Scientist: A phenylalanine on a helix of the target, a PIN domain-containing protein from a Poribacteria bacterium, offers its ring to two helices of an 88-residue minibinder.

The target sequence is: MYLDTCCLNRLFDDQTQVRIRQETEAVKIILARFFTTQWKWVISTVLVNEVRKTPNKTLRAEMEILLDLADQNITVGAIETARAAHLESLGFKWLDALHIACAESGEADILLTTDDRMLRRAKRSYLQLRVRVENPYVWFQEVSEHEHTSFVRG

The starting binder is: MIKKILKKYKKVAKKLKKILKKAKKNKKSSYQLIFFILYVLEFMYDEFKEEAEKEDDEEDKKEFEKLIYILKKLIDELDKEIDDIKKK

Co-folded model of the target and the binder:
Amino acid sequence: MYLDTCCLNRLFDDQTQVRIRQETEAVKIILARFFTTQWKWVISTVLVNEVRKTPNKTLRAEMEILLDLADQNITVGAIETARAAHLESLGFKWLDALHIACAESGEADILLTTDDRMLRRAKRSYLQLRVRVENPYVWFQEVSEHEHTSFVRG
Amino acid sequence: MIKKILKKYKKVAKKLKKILKKAKKNKKSSYQLIFFILYVLEFMYDEFKEEAEKEDDEEDKKEFEKLIYILKKLIDELDKEIDDIKKK
């Protein structure tokens, strides 16, 4: 599972909006489950570099510390750059395309983002992607409903 | 089966302890990361207590209890750090 920068930033965002609170609660639970389940947290050098460019020194330091908890860090190389160029031709922004390419190279089943433009683009290009792109609140609601309606041997 | 879960939790608890050390040394660390780490530790503590109660093997129960003790110590240490920060 791969979370982009805006998804992770929810932990530090202003909580006055209902949507942001809902997304933040989903992200907190998802991140905690990396430590209590077999879920694998994938990050990349794209994500690390975006965090390093954060102007707020406190937020930058805290995000860098948070990223130390990840299970795998995908290094951007020629494969990821070529893949991102193709995704850019489908209308993805360059950095979003790099995130998708790295998530695919890390064999992530899902990429989580709060960016509505990226979500709309991913839905239009669904058959072209090797990773599902979803909002963390929507994803968590789906997982919670599956746990209630699916047979679980216990 | 449960030994894989216990090994993961012990590794995670050690990693969180290292992260807390880094956060304490950061002159401009905010409360949000520390609160998030506390949330994770409390979440693991609650999940881990539930799994220990389900465990029938007495040796595995003892291993759960050891990790529960480590998690509780980290939670108490972090609560002290939050209190010290508020006094500042």

How do they meet?

Colleague: That residue is target F35. The binder's first helix runs from there toward target I65, D68 and L69, while its second covers target F12 and the stretch from K28 to T36. All structures and binding outcomes here come from computation rather than measurement.

Scientist: That binder is our baseline, meaning the best design so far. The first round mutates S to N at position 30, a loop serine that hydrogen bonds to target E62. What happens?

Colleague: Predicted stability is about the same, so the baseline stays. The asparagine only grazes target T58 and E62, and binder K22 loses its salt bridge to target D68. Those polar links may contribute little here.

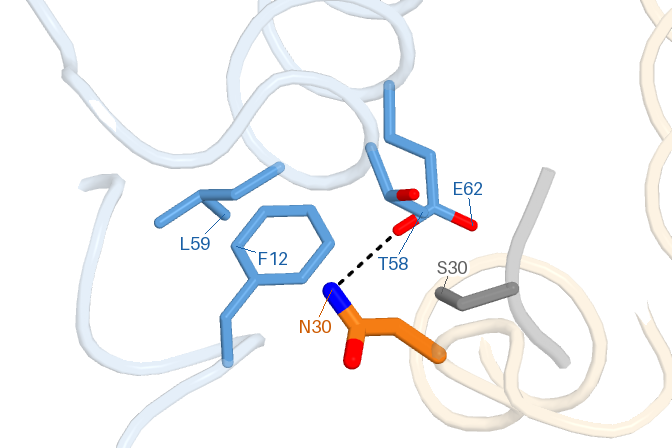
S to N at position 30 near target F12, T58 and E62, with the old side chain gray, the new one orange and target residues blue. Here and below, any dashes link polar atoms that lie close in one sampled model; the text goes by what most predictions agree on, which may be fewer bonds.

Scientist: Next come Y to L at position 9, F to L at 36, Y to F at 39 and F to Y at 43. What do the originals touch, and what follows?

Colleague: Binder Y9 contacts target F35 and T36; binder F36 contacts target K28, L31 and L66; binder Y39 meets target K28 and A32; and binder F43 meets target A32, R33 and T36. Together the mutations are predicted to stabilize the complex, and they join the baseline. Binder L9 has no lasting contact, L36 trades target L66 for L11, and both new rings reach target I29. Binder Y43 also hydrogen bonds to target R33, a plausible benefit, though no mutation is isolated.

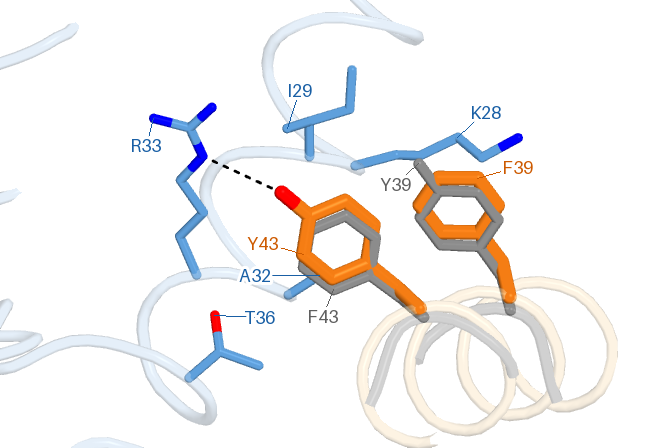
F to Y at position 43 and Y to F at 39, with target K28, I29, A32, R33 and T36.

Scientist: What about V to I at position 40, where the valine rests against target A32 and F35?

Colleague: This mutation is predicted to stabilize the complex and is kept. Isoleucine has the same partners, so its extra carbon probably fills that hydrophobic space better, even though binder L36 loses touch with target L31.

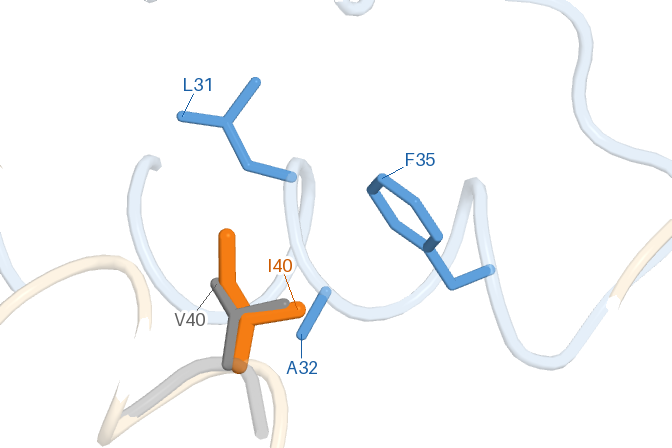
V to I at position 40, with target L31, A32 and F35.

Scientist: This round combines K to E at position 11, Y to L at 31, Q to L at 32 and L to N at 33. How does it fare?

Colleague: Binder K11 contacts target L69 and A70, Y31 brushes target E62, Q32 meets target F12, and L33 lies against target E62, I65 and L66. The set is predicted to destabilize the complex and is dropped. Binder E11 and L31 make no steady contact, while L32 keeps target F12. Binder N33 hydrogen bonds to target E62 but leaves I65 and L66, perhaps a poor exchange for hydrophobic packing.

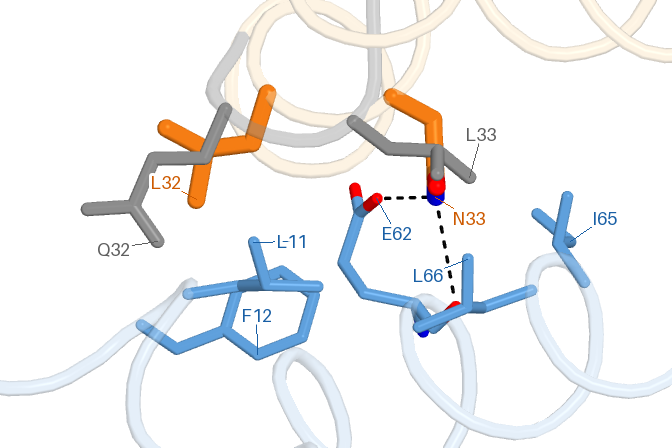
L to N at position 33 and Q to L at 32, with target F12, E62, I65 and L66.

Scientist: And L to Y at position 33 with M to V at 44? The leucine contacts target E62, I65 and L66, and the methionine target F35 and T36.

Colleague: The baseline stands, as the pair is predicted to destabilize the complex. Both positions keep their partners and the tyrosine adds target F12, but binder K15 loses its salt bridge to target D68. A bulky ring or a short, branched valine may fit less well; the contacts don't settle it.

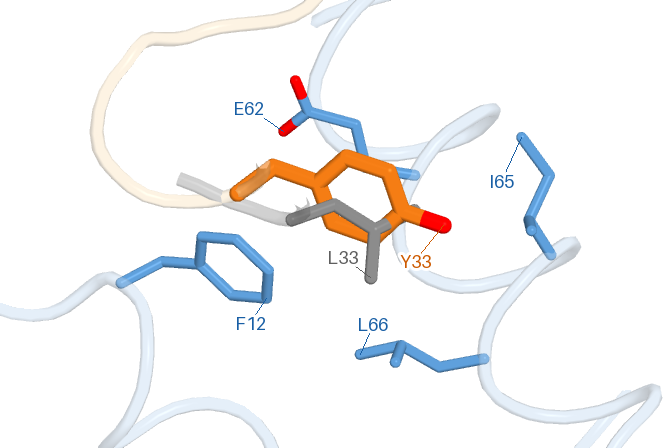
L to Y at position 33, with target F12, E62, I65 and L66.

Scientist: Now take K to E at position 22, Q to H at 32 and M to L at 44. The lysine grazes target A61, the glutamine meets F12, and the methionine spans F35 and T36.

Colleague: These are predicted to destabilize the complex, so none is kept. Binder E22 brushes target I65 and H32 retains target F12. Binder L44 and Y43 both lose target T36, and binder K8 loses F35, so thinner packing around that target pair may be responsible.

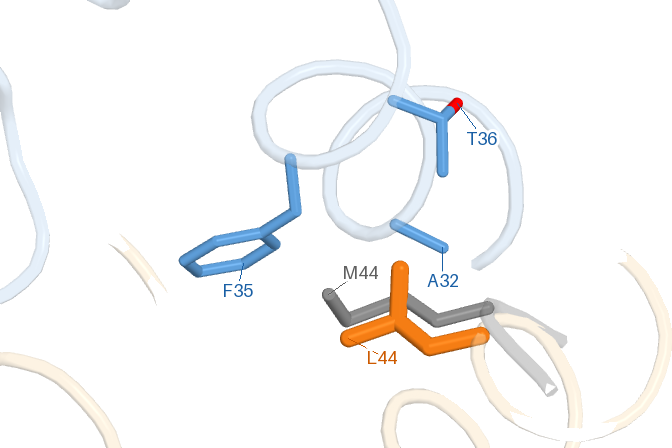
M to L at position 44, with target A32, F35 and T36.

Scientist: What follows from Q to N at position 32 and F to P at 39? The glutamine touches target F12, and the ring sits against target K28 and I29.

Colleague: This round is predicted to destabilize the complex greatly and is discarded. No reliable bound arrangement emerges, so new contacts cannot be described. Proline lacks the backbone hydrogen a helix needs and likely disrupts the binder's second helix.

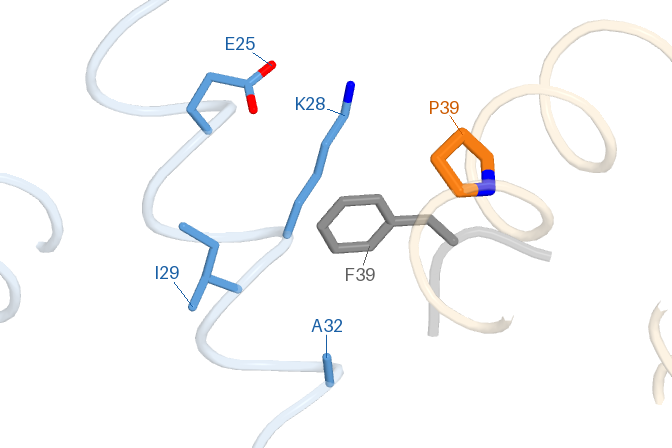
F to P at position 39, with target E25, K28, I29 and A32.

Scientist: Consider S to R at position 30 with L to Y at 33. The serine skims target T58 and E62, and the leucine covers target E62, I65 and L66.

Colleague: The pair is predicted to destabilize the complex severely, leaving the baseline in place. Binder R30 forms a salt bridge with target E62, but Y33 leaves target I65 and L66 for F12, which binder Q32 loses. The charge pair apparently cannot offset the disturbed packing.

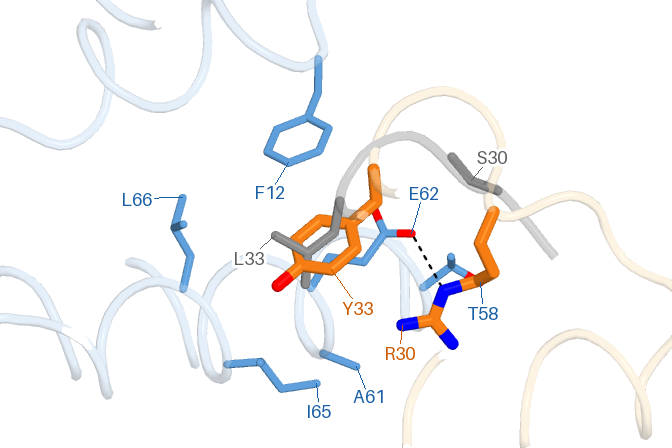
L to Y at position 33 and S to R at 30, with target F12, T58, E62, I65 and L66.

Scientist: How about K to R at position 15, Q to M at 32 and E to M at 47? The lysine touches target I65 and forms a salt bridge with D68; the others meet target F12 and T36, respectively.

Colleague: Combined, they are predicted to destabilize the complex and are set aside. The methionines keep those partners. Binder R15 contacts target L69 and the backbone of D68 without the salt bridge, and binder K8 slips off target F35. Either loss could matter.

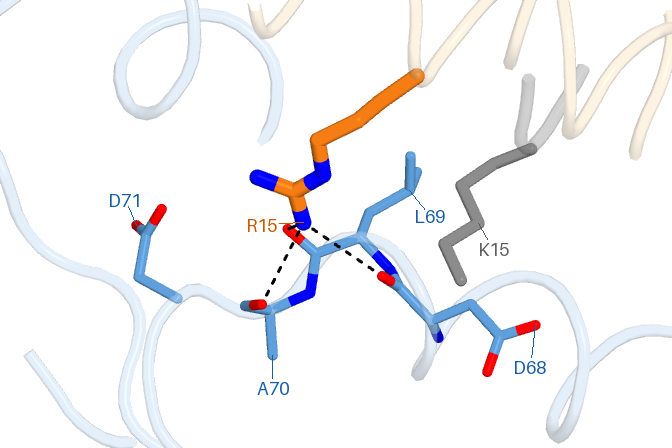
K to R at position 15 near target D68, L69, A70 and D71, with the old binder overlaid on the new pose.

Scientist: Next are V to G at position 12 and Q to T at 32, which rest on target F35 and F12, respectively. What is the prediction?

Colleague: They are predicted to stabilize the complex and enter the baseline. The glycine hardly reaches target F35, while the threonine keeps F12. Binder K8 gains a hydrogen bond to the backbone of target T37, and binder K15 swaps target D68 for a D71 salt bridge and a bond to the L69 backbone. Smaller side chains may let the helices settle differently.

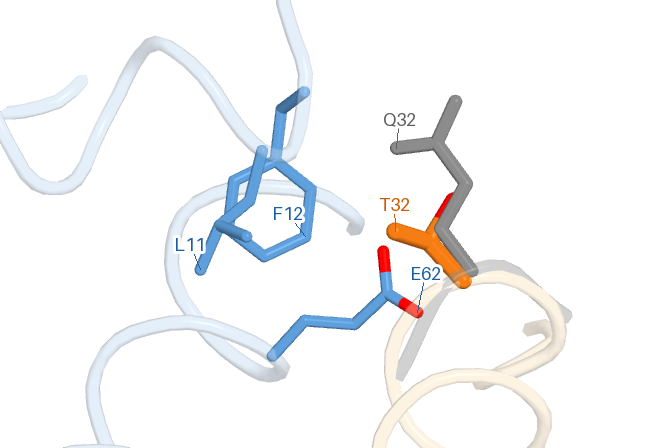
Q to T at position 32, with target L11, F12 and E62.

Scientist: Then I to A at position 19, I to L at 34 and E to A at 47? Binder I19 contacts target I65, D68 and L69, binder I34 has no steady partner, and binder E47 meets target T36.

Colleague: All three carry forward, since the set is predicted to stabilize the complex. Binder A19 only brushes target I65 and L69, binder L34 stays off the interface, and A47 keeps target T36. Binder L16 now reaches target L69. That contact, or alanine's preference for helices, may help.

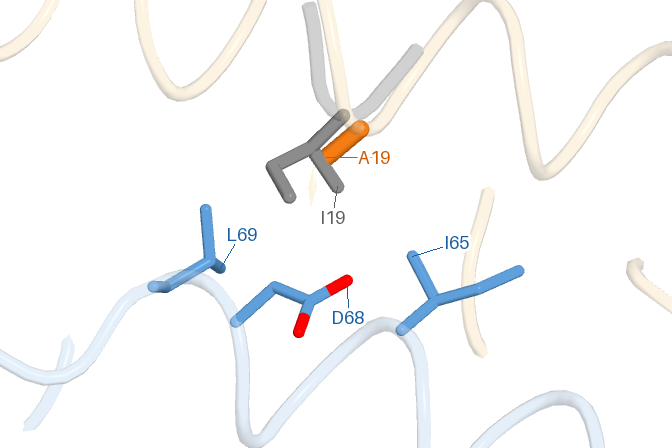
I to A at position 19, with target I65, D68 and L69.

Scientist: What does K to R at position 15 do alone? The lysine now bonds to the backbones of target L69 and A70 and pairs with D71.

Colleague: It is predicted to leave stability essentially unchanged, so lysine stays. Arginine makes the same contacts, suggesting that either positive side chain suits this arrangement.

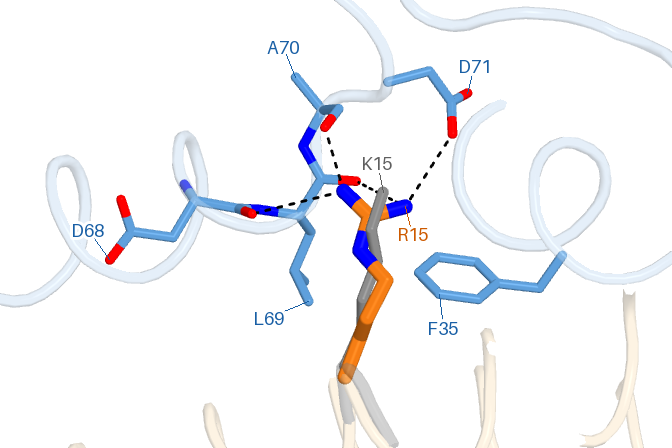
K to R at position 15, with target L69, A70 and D71.

Scientist: Another round has M to S at position 1, I to T at 2 and S to N at 30. The first two lack steady contacts, and the serine grazes target E62.

Colleague: The trio is predicted to stabilize the complex and becomes the baseline. Binder S1 and T2 still have no steady partners, N30 skims target F12 and E62, and binder L33 loses a backbone hydrogen bond to target E62. The contacts don't explain the gain.

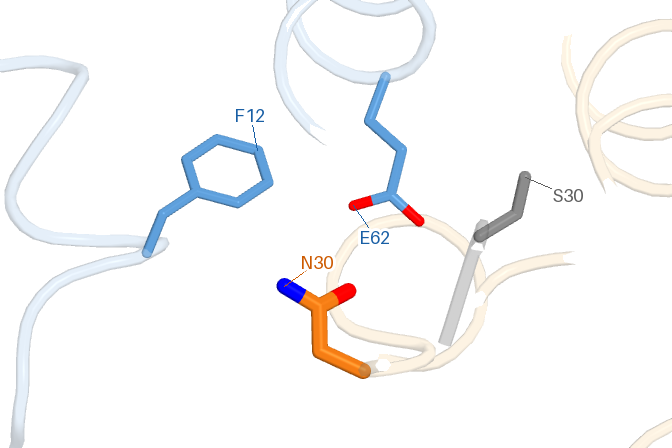
S to N at position 30 near target F12 and E62, with the old binder overlaid on the new pose.

Scientist: And K to E at position 15 with K to R at 28? Binder K15 engages target L69, A70 and D71, while binder K28, in the loop, brushes target T58.

Colleague: Predicted stability hardly moves, and the baseline holds. Binder E15 loses the hydrogen bonds and salt bridge, R28 still brushes target T58, and binder L36 regains target L66. The lysine's bonds seem dispensable, or their loss is offset.

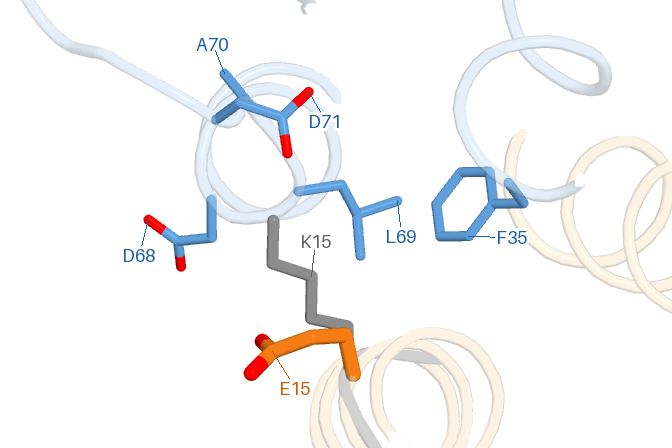
K to E at position 15, with target D68, L69, A70 and D71.

Scientist: What of L to I at position 6, K to G at 17 and S to Q at 29? Of these, the loop serine alone has a partner, lightly touching target T58.

Colleague: The complex is predicted to be about as stable as before, so nothing is adopted. Binder I6 and G17 remain without partners, Q29 lies against target T58 and A61, and the binder backbone gains hydrogen bonds to target E62. Ordering a flexible loop may cost what these contacts provide.

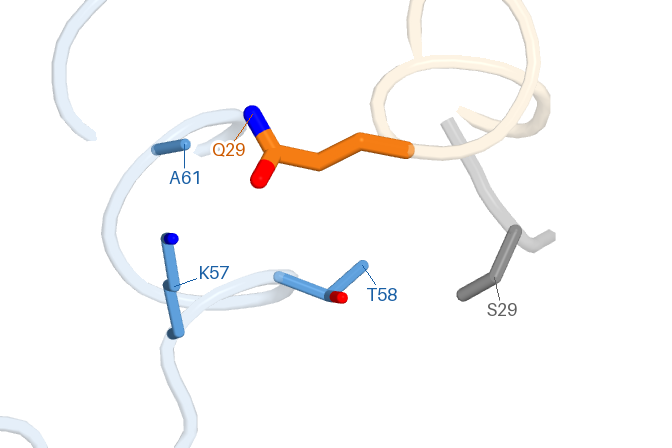
S to Q at position 29 near target K57, T58 and A61, with the old binder overlaid on the new pose.

Scientist: Take S to F at position 29, Y to W at 43 and M to H at 44. The serine grazes target T58; the tyrosine contacts target I29, A32 and T36 and hydrogen bonds to R33; the methionine covers target F35 and T36.

Colleague: These are predicted to destabilize the complex sharply and are rejected. Binder F29 makes only glancing contacts, W43 loses target T36 and the R33 hydrogen bond, and binder H44 loses target F35. Binder F48 also leaves target T36. Damage to this central patch is the likely cause.

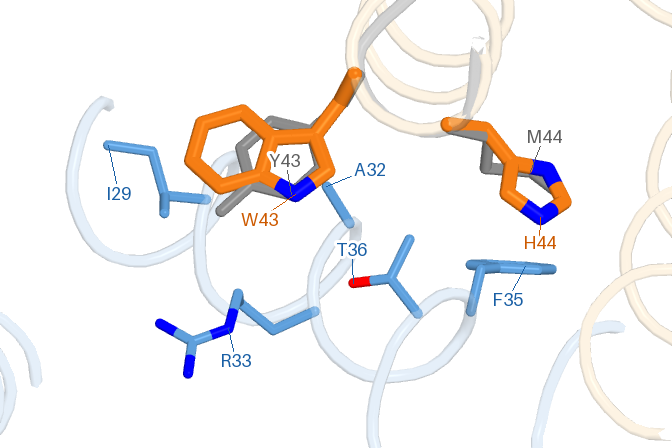
Y to W at position 43 and M to H at 44, with target I29, A32, R33, F35 and T36.

Scientist: Which design is best overall?

Colleague: The baseline that introduces binder S1, T2 and N30. Its modelled interface is confident, and its accumulated mutations are predicted to stabilize the complex greatly relative to the start.

Its sequence is: STKKILKKLKKGAKKLKKALKKAKKNKKSNYTLLFLILFILEYMYDAFKEEAEKEDDEEDKKEFEKLIYILKKLIDELDKEIDDIKKK

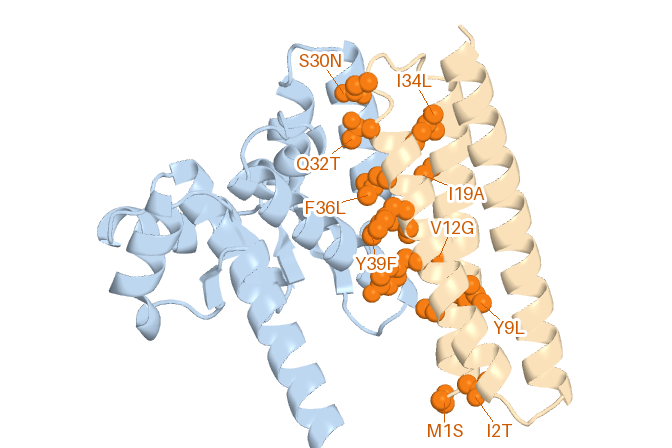
The final complex, with the target pale blue, the binder pale orange and side chains that differ from the start as orange spheres.

Scientist: So what does this target want from a binder?

Colleague: The predictions favor hydrophobic coverage of target A32, F35 and T36. On the binder, that means isoleucine at 40, the only gain traced to a single mutation, alongside methionine at 44, phenylalanines at 39 and 48, and a tyrosine at 43 that hydrogen bonds to target R33. Binder leucines at 16, 33 and 36 extend the packing to target L69, I65 and L11, and a small threonine at 32 meets target F12. Binder lysines at 8, 15 and 22 add polar links, though position 15 appears tolerant.

The predictions disfavor combinations that put proline in the second helix, place tyrosine or asparagine at 33, or replace binder M44. They also argue against gaining polar bonds to target E62 at the expense of hydrophobic packing.